Scientist: The target is a DUF2470 domain-containing protein from Salinibacterium: MSTFSDDVVTAITNYMNTSQPGITLQIVRALGGVADAESATMTSFDEKRAVFTATVAGQESRVEVPWSHELHSRDEVRADLFLLYERATAAQGN

The starting antibody Fv, numbered sequentially along its heavy (HC) and light (LC) chains, is: VH: EVQLLESGGGLVRPGGSLRLSCAASEFTLRQYAMVWVRQAPGKGLEWVSAISPFDGSTYYADSVKSRFTISRDNSKNTLYLQMNSLRAEDTAVYYCARDLGGIGTELDLWGRGTLVTVSS VL: QSVLTQPPSVSAAPGQKVAVSCSGSSSDTGSLLVSWYQQLPGTAPKLLIYDNNKRPSGIPDRFSGSKSGTSATLGITGLQTGDEADYYCGTDGGDGTRVVFGGGTRLTVL

Modelled complex:
Amino acid sequence: MSTFSDDVVTAITNYMNTSQPGITLQIVRALGGVADAESATMTSFDEKRAVFTATVAGQESRVEVPWSHELHSRDEVRADLFLLYERATAAQGN
Amino acid sequence: EVQLLESGGGLVRPGGSLRLSCAASEFTLRQYAMVWVRQAPGKGLEWVSAISPFDGSTYYADSVKSRFTISRDNSKNTLYLQMNSLRAEDTAVYYCARDLGGIGTELDLWGRGTLVTVSS
Amino acid sequence: QSVLTQPPSVSAAPGQKVAVSCSGSSSDTGSLLVSWYQQLPGTAPKLLIYDNNKRPSGIPDRFSGSKSGTSATLGITGLQTGDEADYYCGTDGGDGTRVVFGGGTRLTVL
């Protein structure tokens, strides 16, 4: 049994893809190793990592970005997404 | 203790302005989505506005769009709601709430509310 | 525009059980994750249930939530007079940036 239900994973990924697509792209570029990604979507996550699809010139690739630690709650997912955003912003040379 | 405290409510005439404050204690407000919810006397809860923890993006109910502005001052750990062009239908108790889940569905901490009365 | 429909009132005797329904009017955003709030007379709302069926710390297990399709249910067993309150369901009103509340259900414990 996974830590997060399918409904929770779907709700959070929909939020990131609909409301935060720019932040999602920054995370994939800076932390996911696809610096030339033109778009990105968050596709899933579990207690250990977030999973994305990055697109470069119409080609999709799977990208995984580990959480800072094993997560056990939705609050921790929210906090670690914020942390990934801050790390991605710092990596872009701000 | 972890808490939210609203202030700034009062009596105002139609067309007037009012600024509500929501002070957060013992947690960092910037790390959470924050919302305003109002409740007219004898009525249900109505979402008013939200501010994102990430880039500070703001969102508004259609009924208040262009008249209300949500903001935060991270150095004071305080959320604000600037209300302009007030109308009688804006009369309500205004609550600030923390969205623990970040997607609008886990309002785990609420203030006690502050009353706004818009009356001729 | 998402709408959550709740019955305006429900009642039951102390010690009994009651269910409060919350129905979405469409599948367009409002039914993935449902929360429930209790508002005792003269007080601020309090989170009872989140993520359809999870209880925050301090909420007794006689409060439960379930969801099937676009319909959610708050269940309360072992009713106490202190449970007399208004109950609201809430959900994501779209892209994860808005909250939509049901109209509220007044529970009377007779």
């Amino acid at each position: 049994m996974s830590t997060f239900s399918d409904d929770v994973v779907t709700a959070i990924t929909n939020y990131m893809n609909t409301s935060q697509p720019g932040i999602t792209l920054q995370i994939v570029r800076a932390l996911g190793g696809v610096a030339d990604a033109e778009s990105a979507t968050m596709t899933s996550f579990d207690e250990k990592r977030a999973v994305f699809t990055a697109t470069v010139a119409g080609q999709e690739s799977r990208v995984e970005v580990p959480w800072s630690h094993e997560l056990h709650s939705r609050d921790e997912v929210r906090a670690d997404l914020f942390l990934l955003y801050e790390r991605a912003t710092a990596a872009q040379g701000n | 203790e972890v808490q939210l405290l609203e202030s700034g409510g009062g009596l105002v005439r139609p067309g007037g302005s009012l600024r509500l404050s929501c002070a957060a204690s013992e947690f960092t407000l910037r790390q959470y989505a924050m919302v305003w919810v109002r409740q007219a006397p004898g009525k249900g809860l109505e979402w008013v506005s939200a501010i994102s923890p990430f880039d500070g993006s703001t969102y508004y109910a259609d009924s208040v769009k262009s008249r209300f502005t949500i903001s935060r001052d991270n150095s004071k750990n305080t959320l604000y709601l600037q209300m302009n062009s007030l109308r009688a239908e804006d009369t309500a108790v205004y609550y600030c709430a923390r969205d623990l889940g970040g997607i609008g569905t886990e309002l785990d901490l609420w203030g006690r509310g502050t009353l706004v009365t818009v009356s001729s | 525009q998402s709408v959550l429909t709740q019955p305006p009132s429900v009642s039951a005797a102390p010690g009994q059980k009651v269910a409060v329904s919350c129905s979405g009017s469409s599948s367009d955003t409002g039914s993935l994750l449902v929360s429930w709030y209790q508002q005792l007379p003269g007080t601020a709302p309090k989170l009872l249930i989140y993520d359809n069926n999870k209880r925050p710390s301090g909420i007794p297990d006689r409060f439960s939530g379930s969801k099937s399709g676009t319909s959610a249910t708050l269940g309360i067993t072992g009713l106490q007079t202190g449970d007399e309150a208004d109950y609201y369901c809430g959900t994501d009103g779209g892209d994860g940036t808005r909250v939509v509340f049901g109209g509220g259900t007044r529970l009377t414990v007779l």

All structures and binding effects here are computed, and none has been checked by experiment.

What happens with LC leucine 33 to glutamate in CDR-L1, plus LC aspartate 95 to histidine in CDR-L3?

Colleague: A large predicted loss. Originally, LC Leu33 rests against target Asp7, Val8 and Ala11, and the LC Asp95 backbone hydrogen-bonds to target Ser19. The mutant cannot be placed reliably. Glutamate may repel Asp7, but either replacement could be responsible.

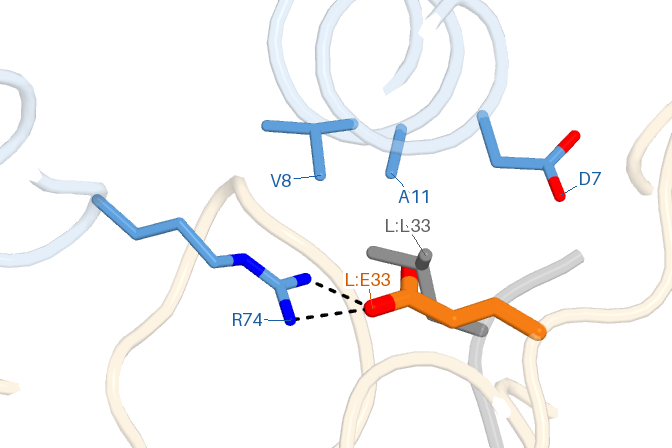
LC leucine 33 to glutamate, old side chain gray and new orange, with target Asp7, Val8 and Ala11 in blue. These views use one predicted model apiece and draw its polar contacts as dashes; the description keeps to bonds found in a majority of the models.

Scientist: And HC glutamine 31 to arginine in CDR-H1, with HC leucine 100 to phenylalanine in CDR-H3?

Colleague: Predicted binding is essentially unchanged. Both positions keep their backbone hydrogen bonds to target Arg78, and still touch target Phe82 and Asp75, respectively. Bonding through the backbone may explain this tolerance.

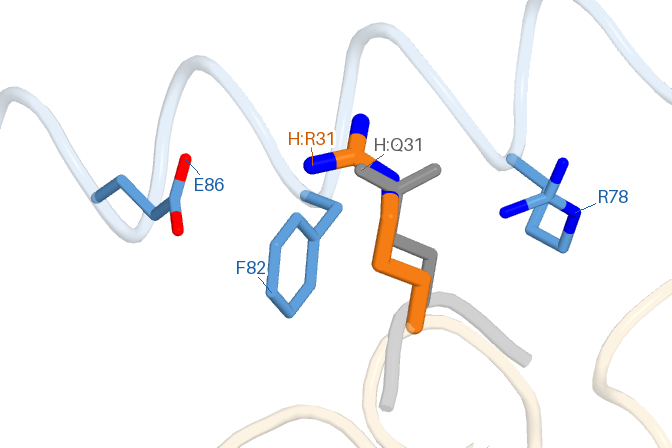
HC glutamine 31 to arginine, near target Arg78, Phe82 and Glu86.

Scientist: What about HC isoleucine 103 to tryptophan in CDR-H3?

Colleague: That gives a predicted loss. Tryptophan keeps target Tyr15 and Arg74 and trades Ala11 for Ile12, Arg78 and Leu81. However, HC Phe54 loses target Tyr85 and LC Asp51 loses target Val8, suggesting that the bulky ring disturbs the wider fit.

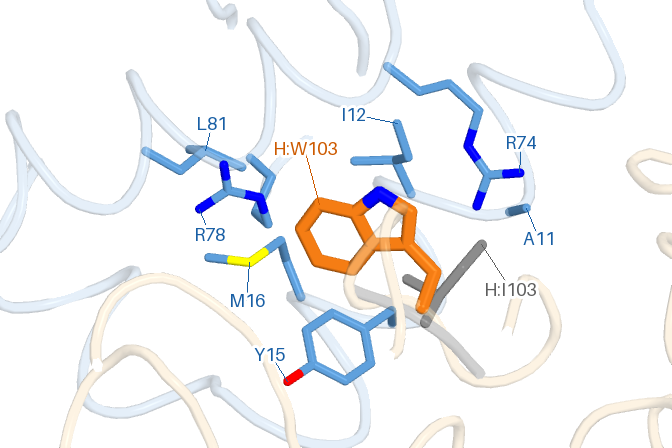
HC isoleucine 103 to tryptophan, among target Ile12, Tyr15, Arg74 and Arg78.

Scientist: HC tyrosine 32 to asparagine, in CDR-H1?

Colleague: Little changes in predicted binding. Tyrosine lies against target Arg78, while asparagine only grazes it, so the ring seems dispensable in this setting.

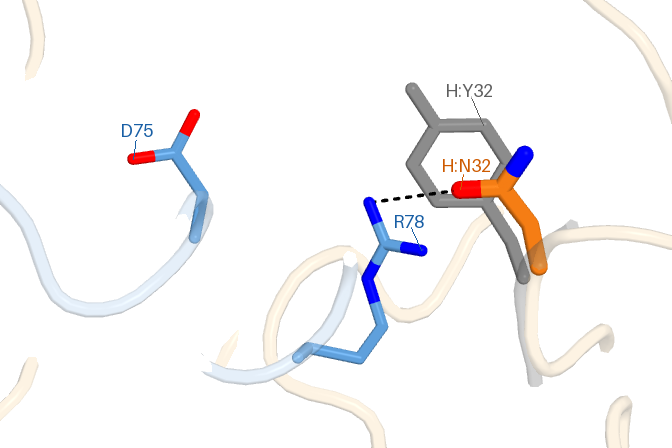
HC tyrosine 32 to asparagine, beside target Asp75 and Arg78.

Scientist: How does HC aspartate 55 to tyrosine fare in CDR-H2?

Colleague: It brings a predicted loss. Aspartate skims target Gln20, Ile23 and Tyr85, whereas tyrosine settles against Ile23. These contacts don't explain the result.

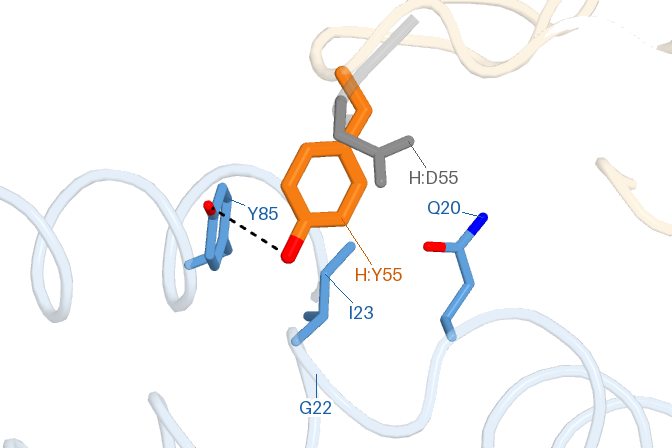
HC aspartate 55 to tyrosine, near target Gln20, Ile23 and Tyr85.

Scientist: And LC asparagine 52 to serine, in CDR-L2?

Colleague: A loss is predicted. The hydrogen bond to target Asp7 disappears, probably because serine is too short. New contacts from HC Tyr59 and LC Thr97 to target Ser19 apparently don't compensate.

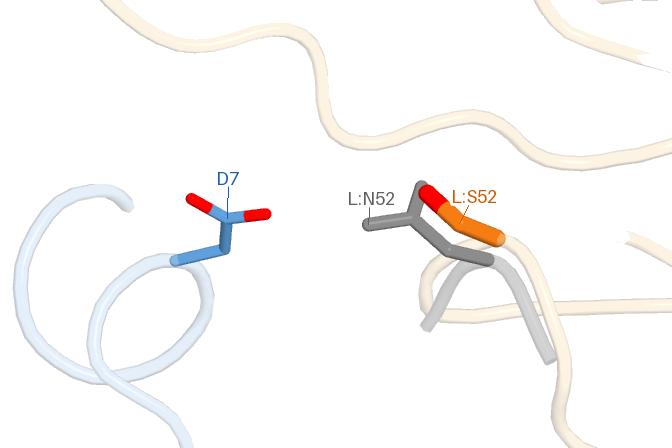
LC asparagine 52 to serine, beside target Asp7.

Scientist: What does LC threonine 97 to serine do in CDR-L3?

Colleague: It is predicted to be neutral. Threonine brushes target Tyr15 and Ser19, and serine hydrogen-bonds to Ser19, perhaps merely replacing a bond to water. The starting antibody remains the parent sequence.

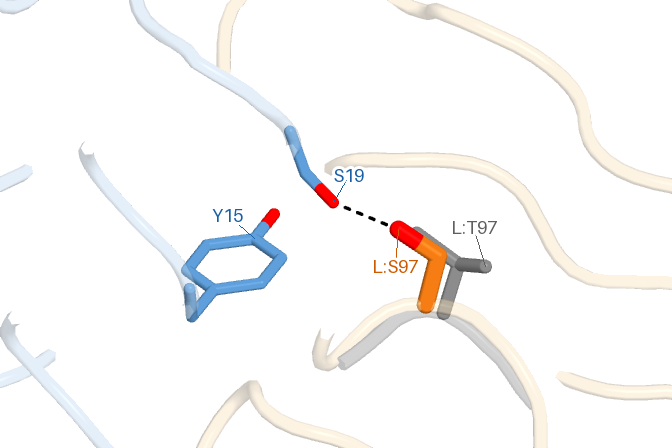
LC threonine 97 to serine, near target Tyr15 and Ser19.

Scientist: How about HC arginine 30 to tyrosine in CDR-H1, with HC glycine 101 to tyrosine in CDR-H3?

Colleague: The pair produces a predicted loss. HC Tyr30 keeps target Phe82 but gives up the salt bridge to Glu86. Where glycine made little contact, HC Tyr101 presses against target Ile12, Arg74 and Arg78 and bonds to both arginines' backbones. Meanwhile, HC Ile103 loses target Arg74, and LC Asp51 loses target Val8. Crowding or the missing charge could be responsible.

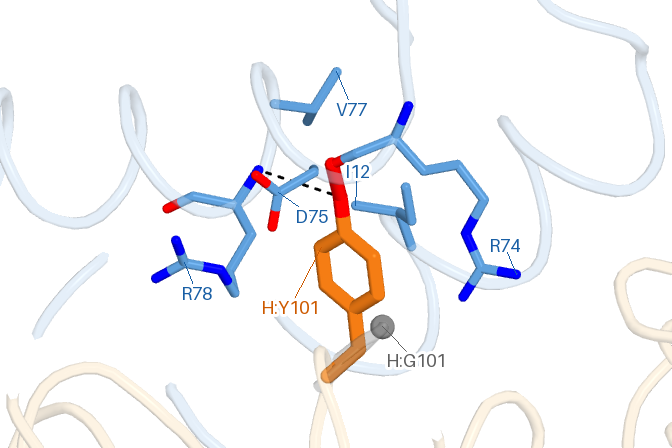
HC glycine 101 to tyrosine, with the old binder overlaid on the new pose, near target Ile12, Arg74 and Arg78.

Scientist: And HC proline 53 to leucine, in CDR-H2?

Colleague: A predicted gain, so this mutant becomes the parent sequence. Proline hardly reaches target Phe82, while leucine lies against both Phe82 and Arg78. Nonpolar packing on the ring and the arginine's carbon chain plausibly outweighs what is lost at target Arg74: contact with HC Ile103 and a salt bridge with HC Glu106.

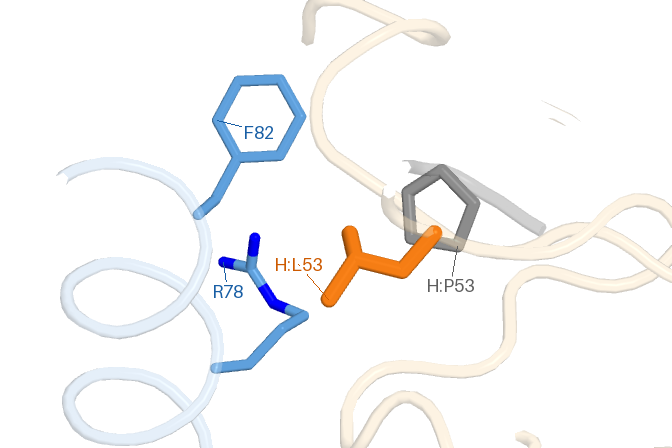
HC proline 53 to leucine, beside target Arg78 and Phe82.

Scientist: What about HC isoleucine 103 to glutamine?

Colleague: The predicted loss is large. Glutamine keeps target Tyr15 and hydrogen-bonds to Arg74, but leaves Ala11. Burying an amide may cost more than that bond repays. Considering tryptophan too, this position seems to prefer a medium-sized nonpolar side chain.

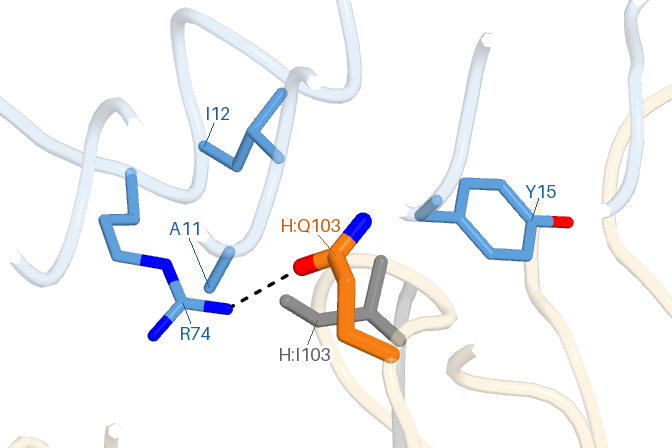
HC isoleucine 103 to glutamine, among target Ala11, Tyr15 and Arg74.

Scientist: HC arginine 30 to serine?

Colleague: That mutant shows a predicted loss. Serine lacks the salt bridge to target Glu86 and scarcely reaches Phe82, so charge, length or both may matter.

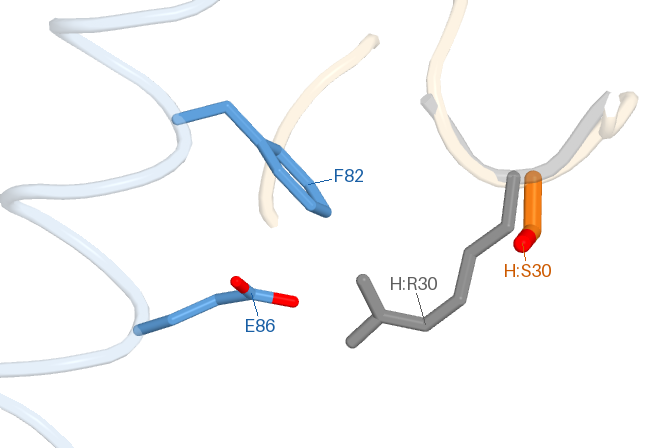
HC arginine 30 to serine, near target Phe82 and Glu86.

Scientist: How does HC glycine 102 to leucine fare in CDR-H3?

Colleague: It yields a predicted gain and joins the parent sequence. Glycine only skirts target Tyr15 and Arg78, while leucine nestles against Ile12 and Tyr15, probably filling a hydrophobic gap. The salt bridge from HC Arg30 to target Glu86 disappears, so it seems inessential.

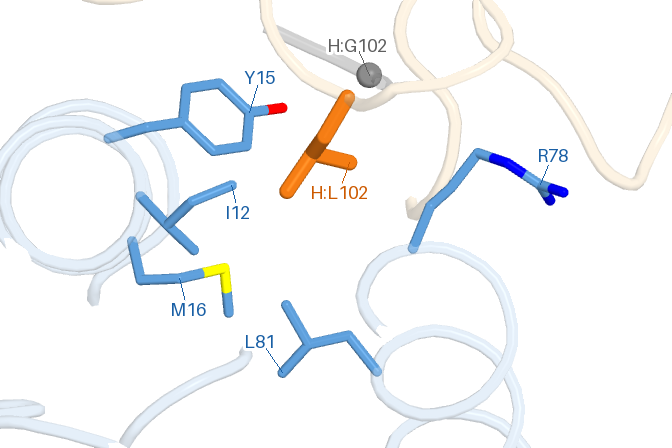
HC glycine 102 to leucine, among target Ile12, Tyr15 and Arg78.

Scientist: And HC tyrosine 32 to threonine?

Colleague: Here the prediction is a large loss. Contact with target Arg78 fades and LC Asp51 loses target Val8, although salt bridges to target Glu86 and Arg74 return. Asparagine also weakened the Arg78 contact, without penalty, so that alone is no explanation. Threonine's branched shape or the changed parent sequence may matter.

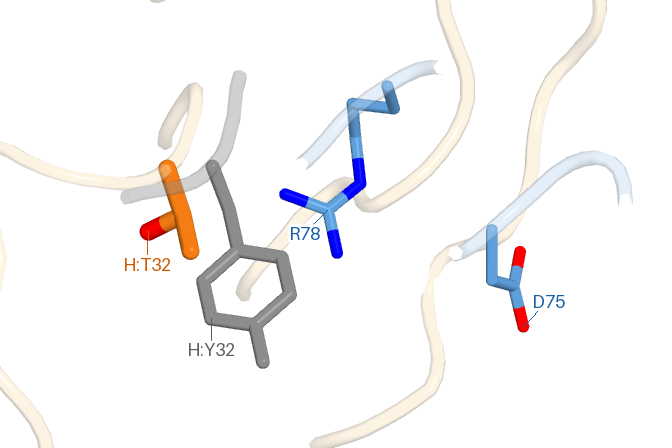
HC tyrosine 32 to threonine, beside target Asp75 and Arg78.

Scientist: What happens with HC leucine 102 to threonine?

Colleague: A predicted loss follows. The shorter, more polar threonine keeps target Tyr15 but misses Ile12. Glycine misses it too, which suggests that reaching Ile12 is part of leucine's advantage.

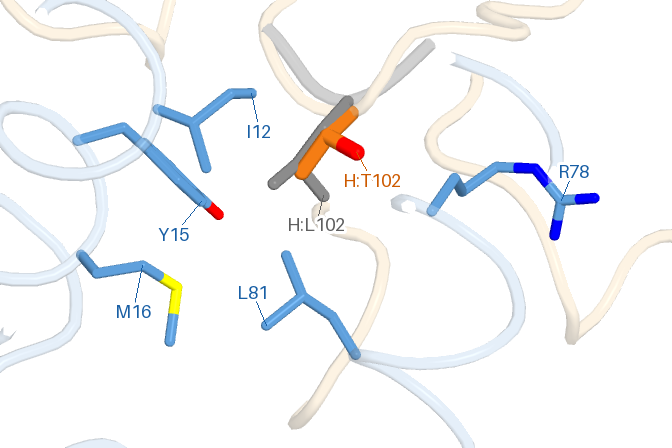
HC leucine 102 to threonine, near target Ile12 and Tyr15.

Scientist: What about HC leucine 100 to phenylalanine by itself?

Colleague: Predicted binding stays about level, so the parent sequence stands. Phenylalanine preserves the target Asp75 contact and the backbone bond to Arg78. It also touches target Arg74, whose salt bridge with HC Glu106 returns, without evident benefit.

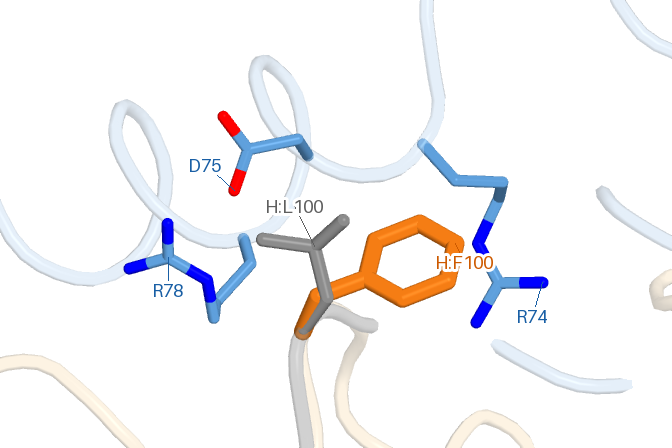
HC leucine 100 to phenylalanine, beside target Arg74, Asp75 and Arg78.

Scientist: And HC leucine 100 to phenylalanine with LC threonine 97 to proline?

Colleague: Together they give a predicted gain, and both enter the parent sequence. HC Phe100 keeps leucine's contacts, while LC Pro97 sits against target Tyr15, which threonine only brushed. The backbone bond to target Ser19 shifts from LC Asp95 to LC Gly96, HC Glu106 regains target Arg74, and HC Phe54 leaves target Tyr15. Since phenylalanine alone is neutral, proline probably contributes through packing or loop shape, though it may need its partner.

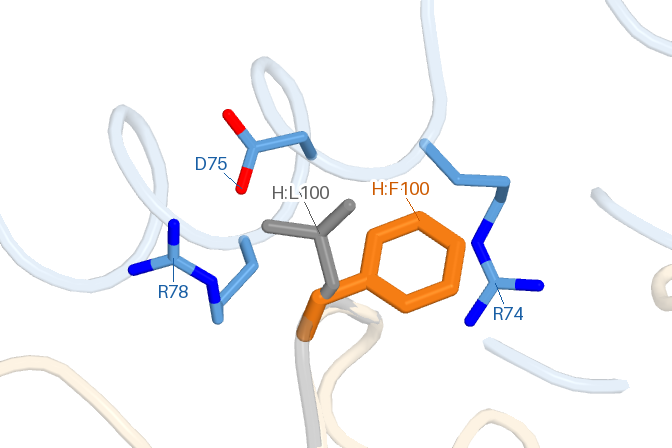
HC leucine 100 to phenylalanine in the double mutant, near target Arg74, Asp75 and Arg78.

Scientist: HC glutamine 31 to threonine?

Colleague: No appreciable change is predicted. The backbone bond to target Arg78 persists, as it did with arginine. Threonine adds contact with target Phe82, while framework residue LC Lys67 loses its salt bridge to target Asp7.

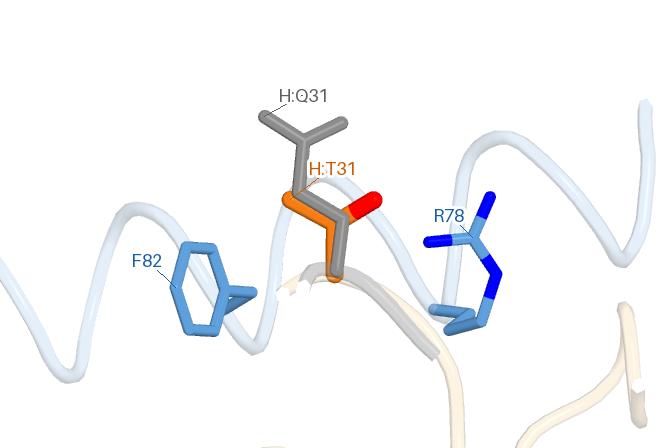
HC glutamine 31 to threonine, beside target Arg78 and Phe82.

Scientist: How about HC phenylalanine 54 to glutamate in CDR-H2, with HC phenylalanine 100 to glycine?

Colleague: They cause a large predicted loss, leaving no dependable bound arrangement. HC Phe54 normally sits among target Met16, Gln20, Ile23, Leu81, Phe82 and Tyr85, a mostly hydrophobic patch likely to disfavor a charge. Glycine removes the side chain touching target Asp75 and may loosen CDR-H3. The two effects can't be separated.

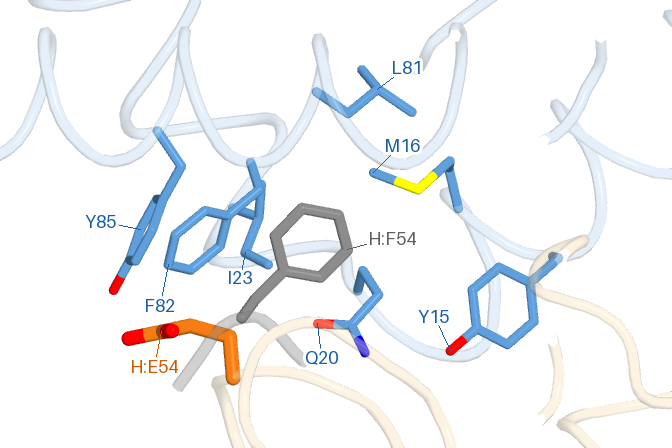
HC phenylalanine 54 to glutamate, among target Met16, Ile23, Leu81, Phe82 and Tyr85.

Scientist: Which design comes out best overall?

Colleague: The one combining HC proline 53 to leucine, HC leucine 100 to phenylalanine, HC glycine 102 to leucine and LC threonine 97 to proline. It shows a large predicted gain over the start, with a confidently modeled interface.

Its sequence is: VH: EVQLLESGGGLVRPGGSLRLSCAASEFTLRQYAMVWVRQAPGKGLEWVSAISLFDGSTYYADSVKSRFTISRDNSKNTLYLQMNSLRAEDTAVYYCARDFGLIGTELDLWGRGTLVTVSS VL: QSVLTQPPSVSAAPGQKVAVSCSGSSSDTGSLLVSWYQQLPGTAPKLLIYDNNKRPSGIPDRFSGSKSGTSATLGITGLQTGDEADYYCGTDGGDGPRVVFGGGTRLTVL

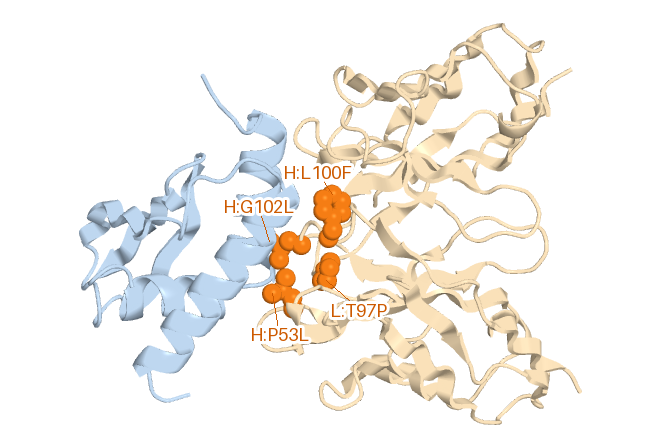
The final complex, with the target pale blue, the binder pale orange and the replaced side chains as orange spheres.

Scientist: So what does this target want from a binder?

Colleague: The predictions favor well-fitted nonpolar side chains against its helices: HC Leu53 on target Arg78 and Phe82, HC Leu102 on target Ile12 and Tyr15, and HC Ile103 on Tyr15. LC Pro97 also meets that tyrosine and is favored alongside HC Phe100. The hydrophobic HC Phe54 and LC Leu33 look worth keeping, though that evidence comes from double mutants.

Around this core, they favor retaining the long HC Arg30, the aromatic HC Tyr32, and LC Asn52 with its hydrogen bond to target Asp7. HC position 31, which bonds through its backbone, tolerates variety. They disfavor polar replacements at HC 102 and 103, bulky rings at HC 55 and 103, and probably acidic side chains against the hydrophobic patches.